Redesigning a helical minibinder against the toxin YoeB

The site on YoeB sets a mixed chemical problem. Greasy side chains lie beside acidic ones, a lysine and a proline form one edge, and the chain's tail end offers backbone groups that want hydrogen-bond partners. A binder has to cover the greasy part without stranding the charges or leaving the backbone groups unpaired. The target is the mRNA interferase YoeB from bacteria, the toxin half of a toxin-antitoxin pair. Structures and binding effects alike were computed by a model, and nothing here was measured.

Target sequence, YoeB: MTVVVYVHYTSDFRRAYRKLPRNIQDAVDKKDKLFRGNPHHPGLKTHKLHKPLKGLWSFWVTRDYRVLFEFIKDGAVFYDVGTHDIYS
Starting binder, 63 residues: NKDTEKFLRELREMYKSSNAKSRKLIQALIEKVQAYQKSGMRVTYNQLRKLKAHLRVRIRRAQ

This is the structural model for those sequences.
């Protein structure tokens, strides 16, 4: 059982979100709601990143878009959103 | 690798102006990045930016 009580959106995340196409913003909003209910829901394909970003995680918004985040006590921090190359 | 060298210089400047708790977090990241560099791991500019953002969040939470 995993429930995300609190999400902190960094200023970088907020700025990236505002630049997204509207249909992708809508997808992010839907996946954020899904994430809060179950961050490991199969539709998110949530996965750990490896070195040099060990400790950070990613979930899918669409085939091409990802959210970069970290788990914290009782919640998560969303760092960035964009195409796959945001952490490449 | 000049992106990594610039990143390390920036961390050292943050260290100088930081309190003791923040310095521990900054030093840990310096050592981690130096270890990556020694092992021949390529760390991209985007990845360095994410490491810095993560450090800032950790520093804020440690206050």
């Amino acid at each position: 059982m995993t429930v995300v009580v609190y999400v902190h959106y960094t200023s970088d995340f907020r700025r990236a979100y505002r630049k997204l196409p509207r249909n992708i913003q809508d997808a992010v909003d839907k996946k954020d709601k899904l994430f809060r209910g179950n961050p490991h829901h199969p539709g998110l394909k949530t996965h750990k990143l490896h070195k040099p970003l060990k400790g950070l995680w990613s979930f899918w918004v669409t085939r091409d878009y990802r959210v970069l985040f970290e788990f914290i006590k009782d919640g998560a921090v969303f760092y960035d959103v964009g195409t796959h190359d945001i952490y490449s | 690798n000049k992106d990594t060298e610039k990143f390390l210089r920036e961390l050292r400047e943050m260290y100088k102006s930081s309190n003791a708790k923040s310095r521990k977090l900054i030093q840990a990241l310096i050592e981690k990045v130096q270890a990556y560099q020694k092992s021949g791991m390529r760390v991209t500019y985007n990845q360095l930016r994410k490491l810095k953002a993560h450090l800032r969040v950790r520093i804020r939470r440690a206050q």

In the starting model, the binder's third helix lay across the target's L53, L56, L68, V77 and Y79, with the acids E70 and D80 nearby. Its polar side chains reached the backbone of the tail, D85 to S88. The second helix and the loop after it covered K51 and P52. Each variant below was built on the running best at that point, and all binding outcomes are predictions.

The first variant carried the substitutions S39E and K50I. S39, on the second helix, had no steady contact with the target. K50, on the third, lay against the target's L68 and D80, formed a salt bridge with D80, and used its side chain to hydrogen-bond the backbone of I86. The variant scored above the start and became the running best. I50 now sat against L53, L68 and Y87, E39 grazed K51, and the binder's R49 took up a salt bridge with D80. A likely reason is that a greasy side chain suits these neighbors better than a charged one, though the two substitutions were not separated.

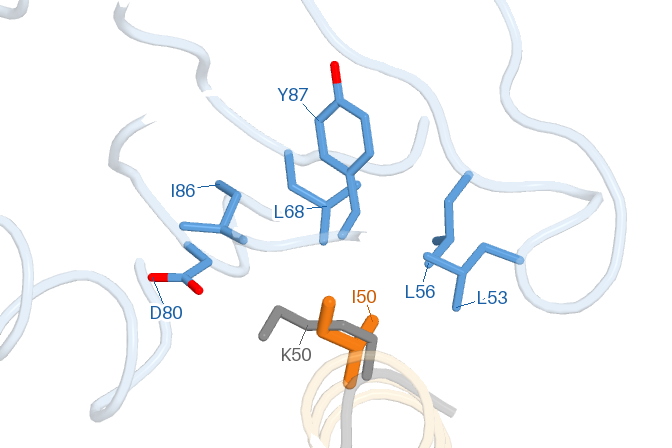
Close-up of K50I, with the old side chain in gray, the new one in orange and the target's L53, L56, L68, D80, I86 and Y87 in blue. In every panel, a dashed line is a polar contact in that particular model; the text goes by what most predictions agree on, which may be fewer bonds.

The next variant combined E39W and L51V. E39 only grazed K51, while L51, on the third helix, rested against L53. This variant is predicted to bind far worse, so the running best stayed. W39 still did no more than graze K51, V51 made only slight contact with P52 and L53, and the binder's M41 lost its hold on P52. Valine is smaller than leucine and probably filled the space by L53 less well, but the tryptophan may share the blame.

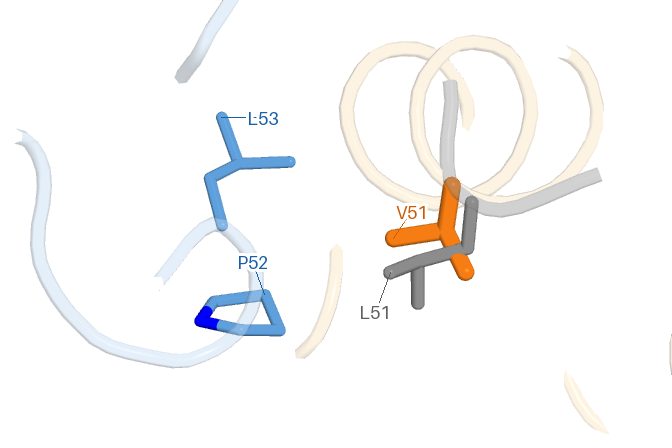
Close-up of L51V beside the target's P52 and L53.

Y36E and N46I came next. Y36, on the second helix, lay over K51 and P52; N46, near the start of the third, touched I86 and held the backbone of D85 with a side-chain hydrogen bond. Predicted binding was much weaker, and the variant was dropped. E36 still touched P52 and I46 still touched I86, while the binder's K32 gained a hydrogen bond to the backbone of P52. Isoleucine's side chain cannot hydrogen-bond, so the lost link to D85 is one plausible cause.

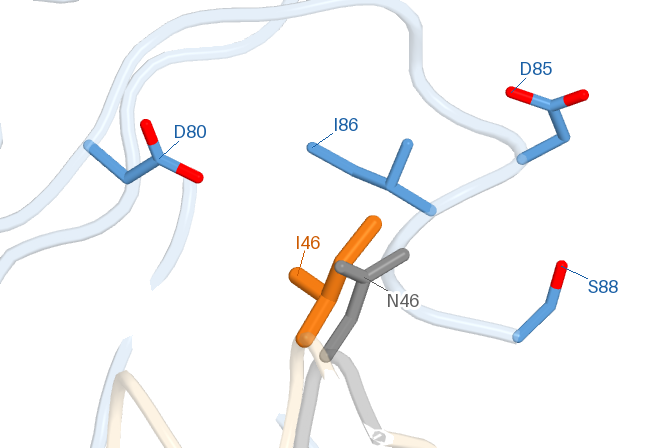
Close-up of N46I near the target's D80, D85, I86 and S88.

The following variant changed two neighbors on the third helix, N46E and Q47Y. N46 made the contacts just described. Q47 rested on P52 and L53, and its side chain hydrogen-bonded the backbone of Y87. The variant ranked far worse, leaving the running best in place. The model found no trustworthy placement for it, so its new contacts cannot be read. Tyrosine is much bulkier than glutamine and may not have fitted, but that is a guess.

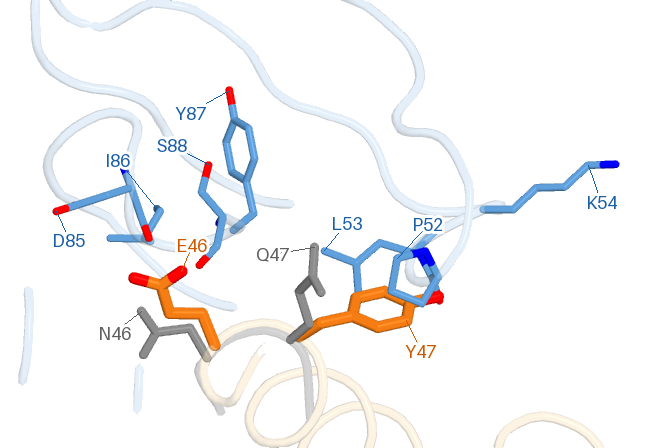
Close-up of N46E and Q47Y, with the variant laid onto the earlier design's pose, near the target's P52, L53, K54, D85, I86, Y87 and S88.

V43A and R61L were then tried together. V43, in the loop, sat against P52; R61, far along the third helix, just brushed I72. The variant scored below the running best and was not carried forward. A43 still met P52, L61 had no steady contact, and the binder's R58 gained a salt bridge with E70. Alanine offers P52 less greasy surface than valine, which may explain the loss, although R61L could also have contributed.

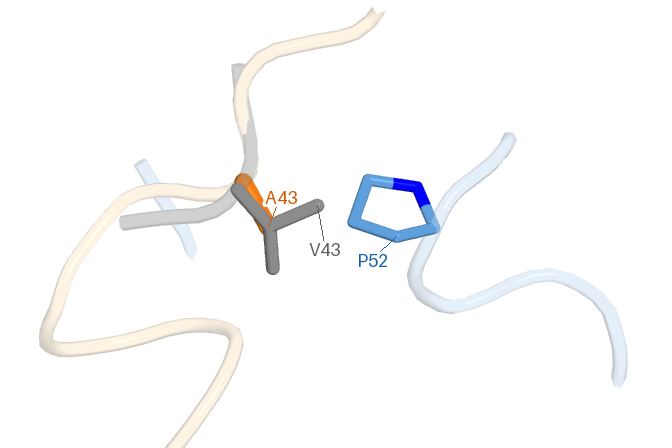
Close-up of V43A beside the target's P52.

Another variant paired Y36L with M41I. Both old residues, Y36 on the second helix and M41 in the loop, lay against K51 and P52. Predicted affinity was essentially unchanged, and the running best was retained. L36 kept P52 but not K51, and I41 merely skimmed K51. Leucine is still large and greasy, which may be enough beside a proline; the thinner contacts alone would have suggested some loss.

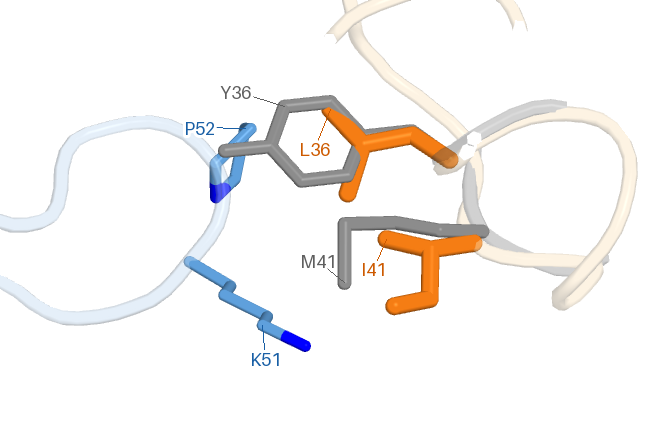
Close-up of Y36L and M41I near the target's K51 and P52.

E39Y and Q47K followed. E39 grazed K51, and Q47 covered P52 and L53 while bonding to the backbone of Y87. This pair is expected to reduce affinity sharply, and it went no further. Y39 had no steady contact. K47 lay against P52, L53 and Y87, but its predecessor's hydrogen bond was gone, as was the one from N46 to the backbone of D85. Losing those polar links to the tail probably mattered more than the packing that remained.

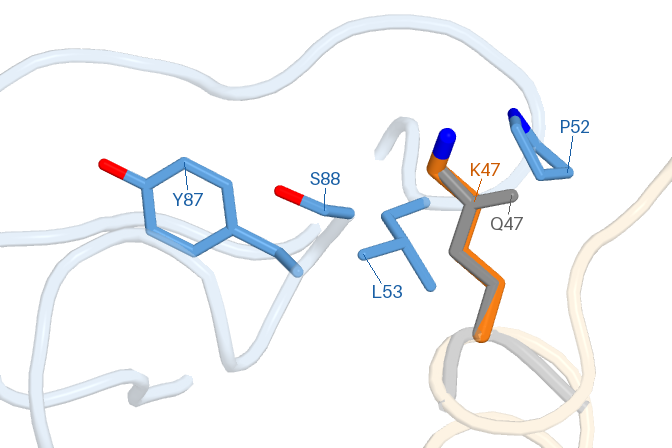
Close-up of Q47K near the target's P52, L53, Y87 and S88.

The next variant held Y36H and Q47E. Y36 covered K51 and P52, and Q47 had the same packing and backbone bond as before. It ranked worse, so the running best did not change. H36 kept both of its neighbors, E47 touched P52, L53 and Y87, and K32 again bonded to the backbone of P52. Glutamate is close to glutamine in size but carries a charge, and the bond to Y87 was lost; that may be the cause, with the histidine's share unknown.

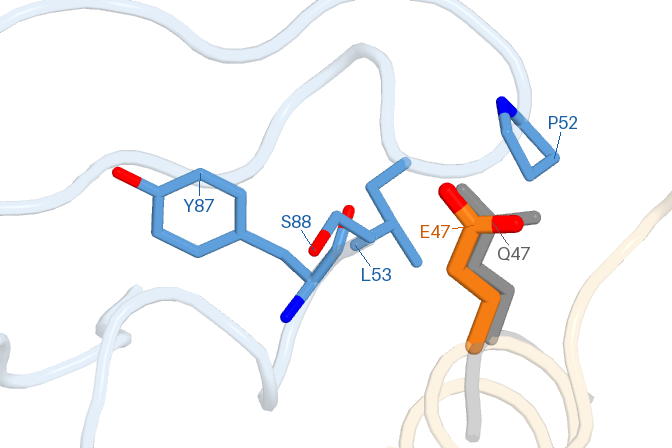
Close-up of Q47E near the target's P52, L53, Y87 and S88.

I50L and L51I exchanged one greasy side chain for another at adjacent positions on the third helix. I50 sat against L53, L68 and Y87, and L51 against L53. Predicted binding was weaker, and the variant was set aside. L50 kept all three neighbors, I51 touched P52 as well as L53, and the binder's H54 now reached L56. The contacts do not explain the drop. The branching of the side chains differs, so a poorer fit is possible.

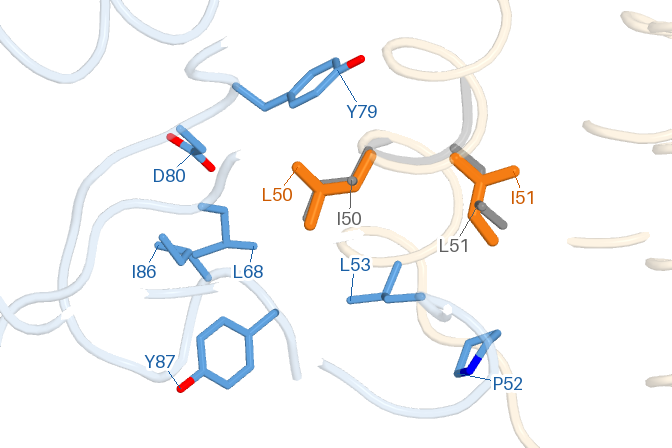
Close-up of I50L and L51I near the target's P52, L53, L68, Y79, D80, I86 and Y87.

Y36E returned in the following variant, this time with E39W. Y36 lay over K51 and P52, and E39 grazed K51. The variant scored far below the running best and was discarded. E36 made only faint contact with K51 and P52, W39 had no steady contact, and K32 bonded to the backbone of P52. A small charged side chain is a poor stand-in for an aromatic ring against proline, which probably accounts for part of the loss.

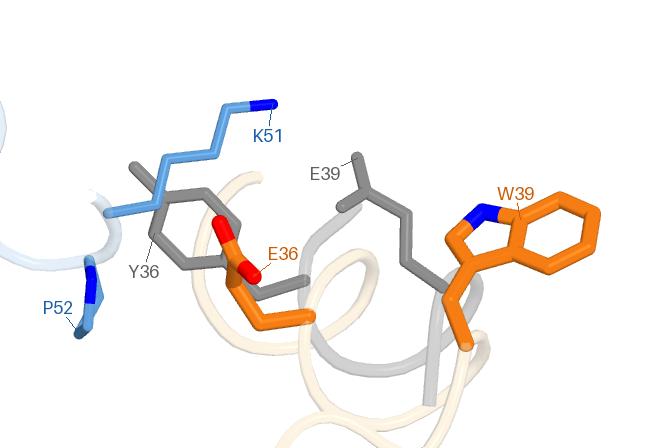
Close-up of Y36E and E39W near the target's K51 and P52.

Y36F and H54V were combined next. Y36 covered K51 and P52. H54, midway along the third helix, touched Y79 and hydrogen-bonded E70. This variant is predicted to bind better and replaced the running best. F36 held the same two neighbors, V54 lay against L56 and Y79, and R58 formed a salt bridge with E70. Valine probably suits the greasy L56 and Y79 while R58 answers the acid, but the gain belongs to the pair, since neither substitution was tested alone.

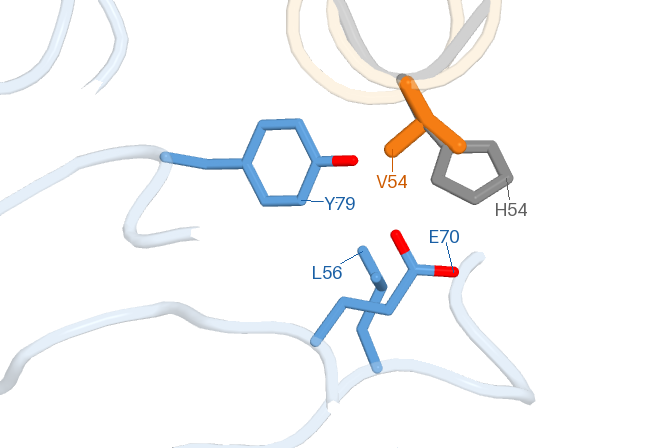
Close-up of H54V near the target's L56, E70 and Y79.

On this new background, a variant carried Q47F and R58P. Q47 rested on P52 and L53 and bonded to the backbone of Y87, and R58 held E70 through its salt bridge. Predicted binding was far weaker, so the variant was rejected. The model gave no reliable placement, leaving the new contacts unknown. Proline disrupts helices, and placing one inside the third helix is a likely reason, whatever the phenylalanine did.

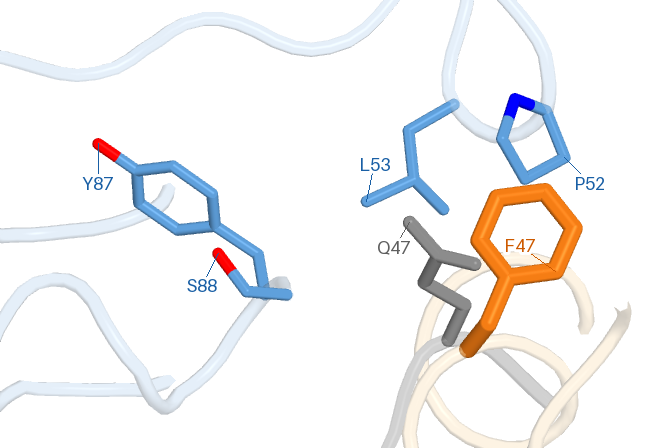
Close-up of Q47F, with the variant laid onto the earlier design's pose, near the target's P52, L53, Y87 and S88.

I50M and R58M came together in another variant. I50 filled the space by L53, L68 and Y87, and R58 paired with E70. The variant ranked far worse, and the running best stood. Once more no dependable placement emerged. Methionine has no charge to offer E70, so losing the salt bridge may have hurt, but the change at I50 cannot be ruled out.

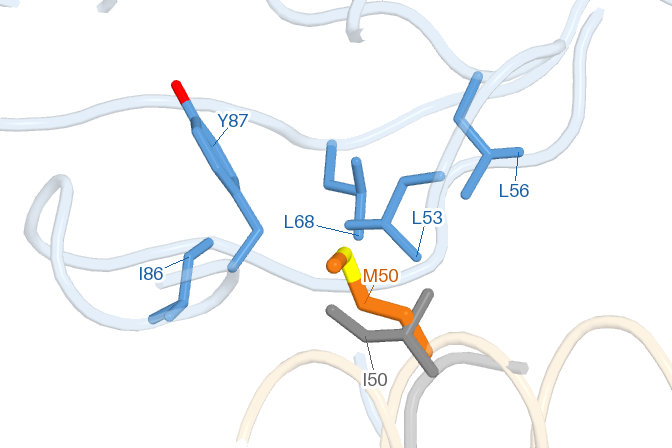
Close-up of I50M, with the variant laid onto the earlier design's pose, near the target's L53, L56, L68, I86 and Y87.

The next variant removed two positive charges from the third helix, R49Q and R61S. R49 had a salt bridge with D80 and a side-chain hydrogen bond to the backbone of I86; R61 brushed I72. The score hardly moved, and the running best was kept. Neither Q49 nor S61 had a steady contact, while N46 gained a hydrogen bond to the backbone of S88. Charged groups give up water to pair, so the salt bridge may have been worth little overall.

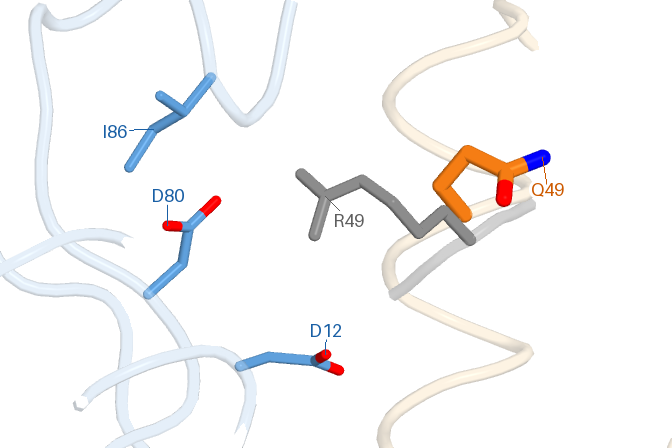
Close-up of R49Q near the target's D12, D80 and I86.

F36T and E39F were tried at the second helix. F36 covered K51 and P52, and E39 now formed a salt bridge with K51. The variant is predicted to bind worse and was left behind. Neither T36 nor F39 had a steady contact, and M41 let go of both K51 and P52. New side-chain bonds from K32 to the backbone of P52 and from N46 to that of S88 did not make up for this. Threonine is probably too small to replace the ring, with the lost charge at 39 a second candidate.

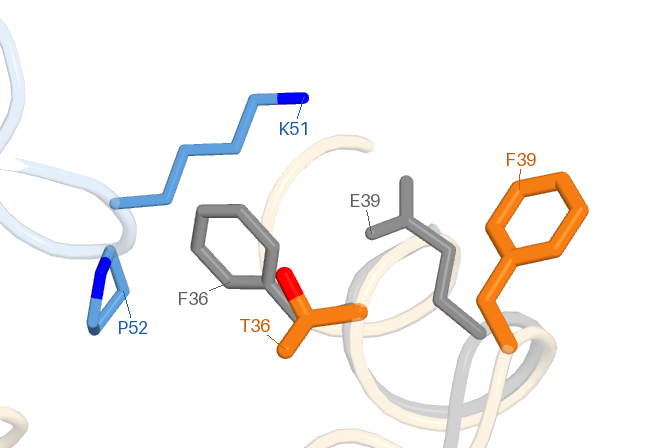
Close-up of F36T and E39F near the target's K51 and P52.

A53N and R58Y added polar reach along the third helix. A53 sat against Y79, and R58 held E70 by its salt bridge. Predicted affinity came out level with the running best, which therefore remained. N53 touched and hydrogen-bonded D12 and also bonded to the backbone of Y79, while Y58 touched and hydrogen-bonded E70. The extra bonds brought no predicted gain, perhaps because polar groups must shed water to form them.

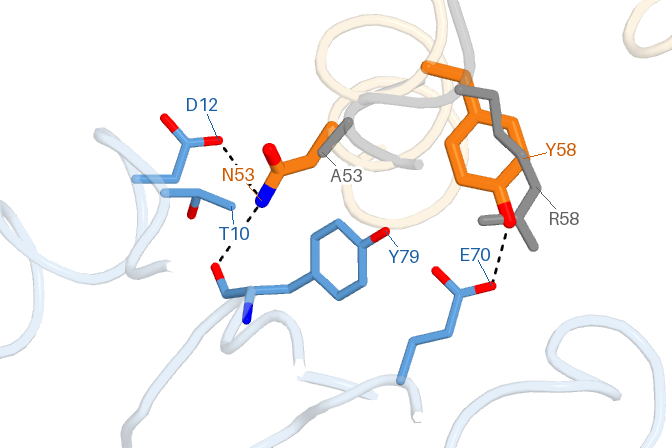
Close-up of A53N and R58Y near the target's T10, D12, E70 and Y79.

Another variant put positive charge on the second helix with F36R and E39K. F36 lay on K51 and P52, and E39 paired with K51. It scored below the running best and was not adopted. R36 still touched both residues, but K39 had no steady contact and M41 lost its grip on K51 and P52. Like charges repel, so adding arginine and lysine near the target's K51 is a plausible cause.

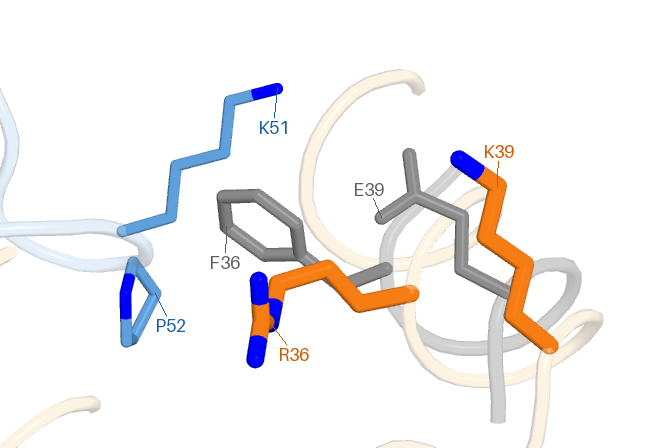
Close-up of F36R and E39K near the target's K51 and P52.

R9A and R56A trimmed two arginines, one on the first helix and one on the third. Neither had a steady contact with the target. The variant ranked about level, and the running best was left unchanged. Neither alanine gained a contact, which fits the simple view that side chains away from the target contribute little to the interface.

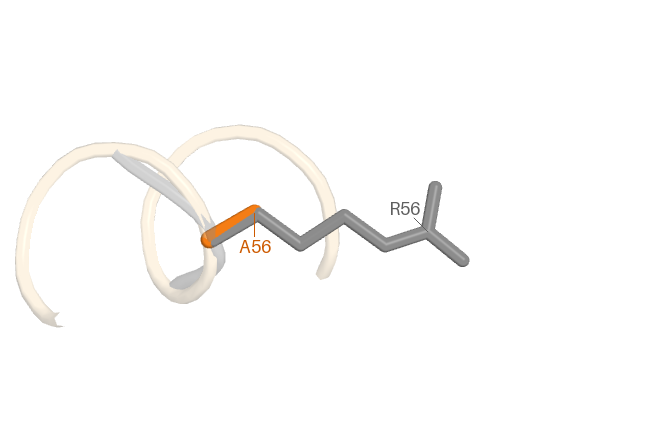
Close-up of R56A, with no target residue close enough to be drawn.

The next variant joined Q47G to R58P. Q47 touched P52 and L53 and bonded to the backbone of Y87, and R58 held E70. The variant is expected to bind far worse and was abandoned. No credible placement was found, so its contacts are unknown. Glycine and proline both weaken helices, a likely reason for the failure, though the two effects cannot be told apart.

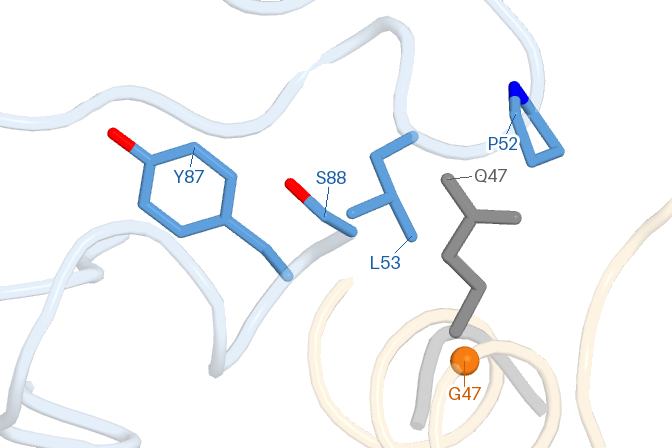
Close-up of Q47G, with the variant laid onto the earlier design's pose, near the target's P52, L53, Y87 and S88.

The overall best was therefore the variant that introduced Y36F and H54V on top of S39E and K50I. It ranks better than the starting design, with a confidently modelled interface, but whether it binds in reality is unknown.

Final binder: NKDTEKFLRELREMYKSSNAKSRKLIQALIEKVQAFQKEGMRVTYNQLRILKAVLRVRIRRAQ

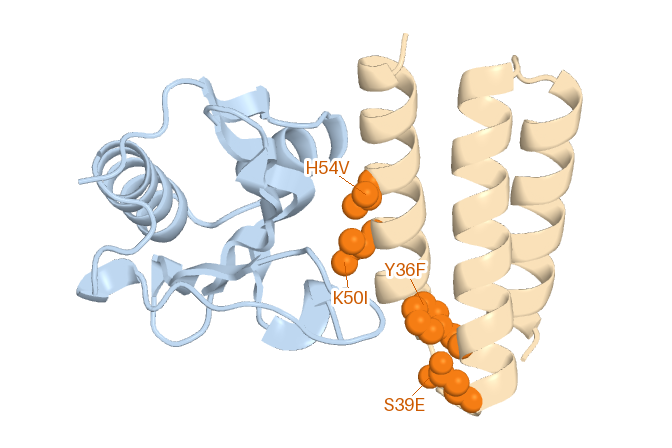
The whole final complex, with the target in pale blue, the binder in pale orange and the side chains that differ from the start as orange spheres.

Taken together, the predictions favor a binder that meets this target in three ways. At the K51 and P52 edge, position 36 wants a large greasy side chain, ideally aromatic: phenylalanine sits in the best design, and leucine was tolerated alongside M41I. Glutamate, threonine, arginine and histidine there all came in losing variants. Glutamate at 39 can pair with K51, and every replacement tried lost, though always beside another change. Valine is the safer choice at 43, on the evidence of one paired test.

Over the greasy center, the predictions favor isoleucine at 50, leucine at 51 and valine at 54. Even close relatives at 50 and 51 did worse, but never singly, so the demand for exact shape is only suggested.

At the tail, asparagine at 46 and glutamine at 47 reach the backbone of D85 and Y87 through their side chains. All replacements there ranked lower, again in pairs. At 47, lysine and glutamate kept the packing but lost the bond, which hints that packing alone is not enough.

For the acids, an arginine or tyrosine at 58 can answer E70; methionine and proline there appeared only in variants that fell far. The arginine at 49 seems dispensable despite its link to D80, and positions 9 and 56 look free to change. The things to avoid are positive charge beside K51, small or acidic side chains at 36, and proline within the third helix.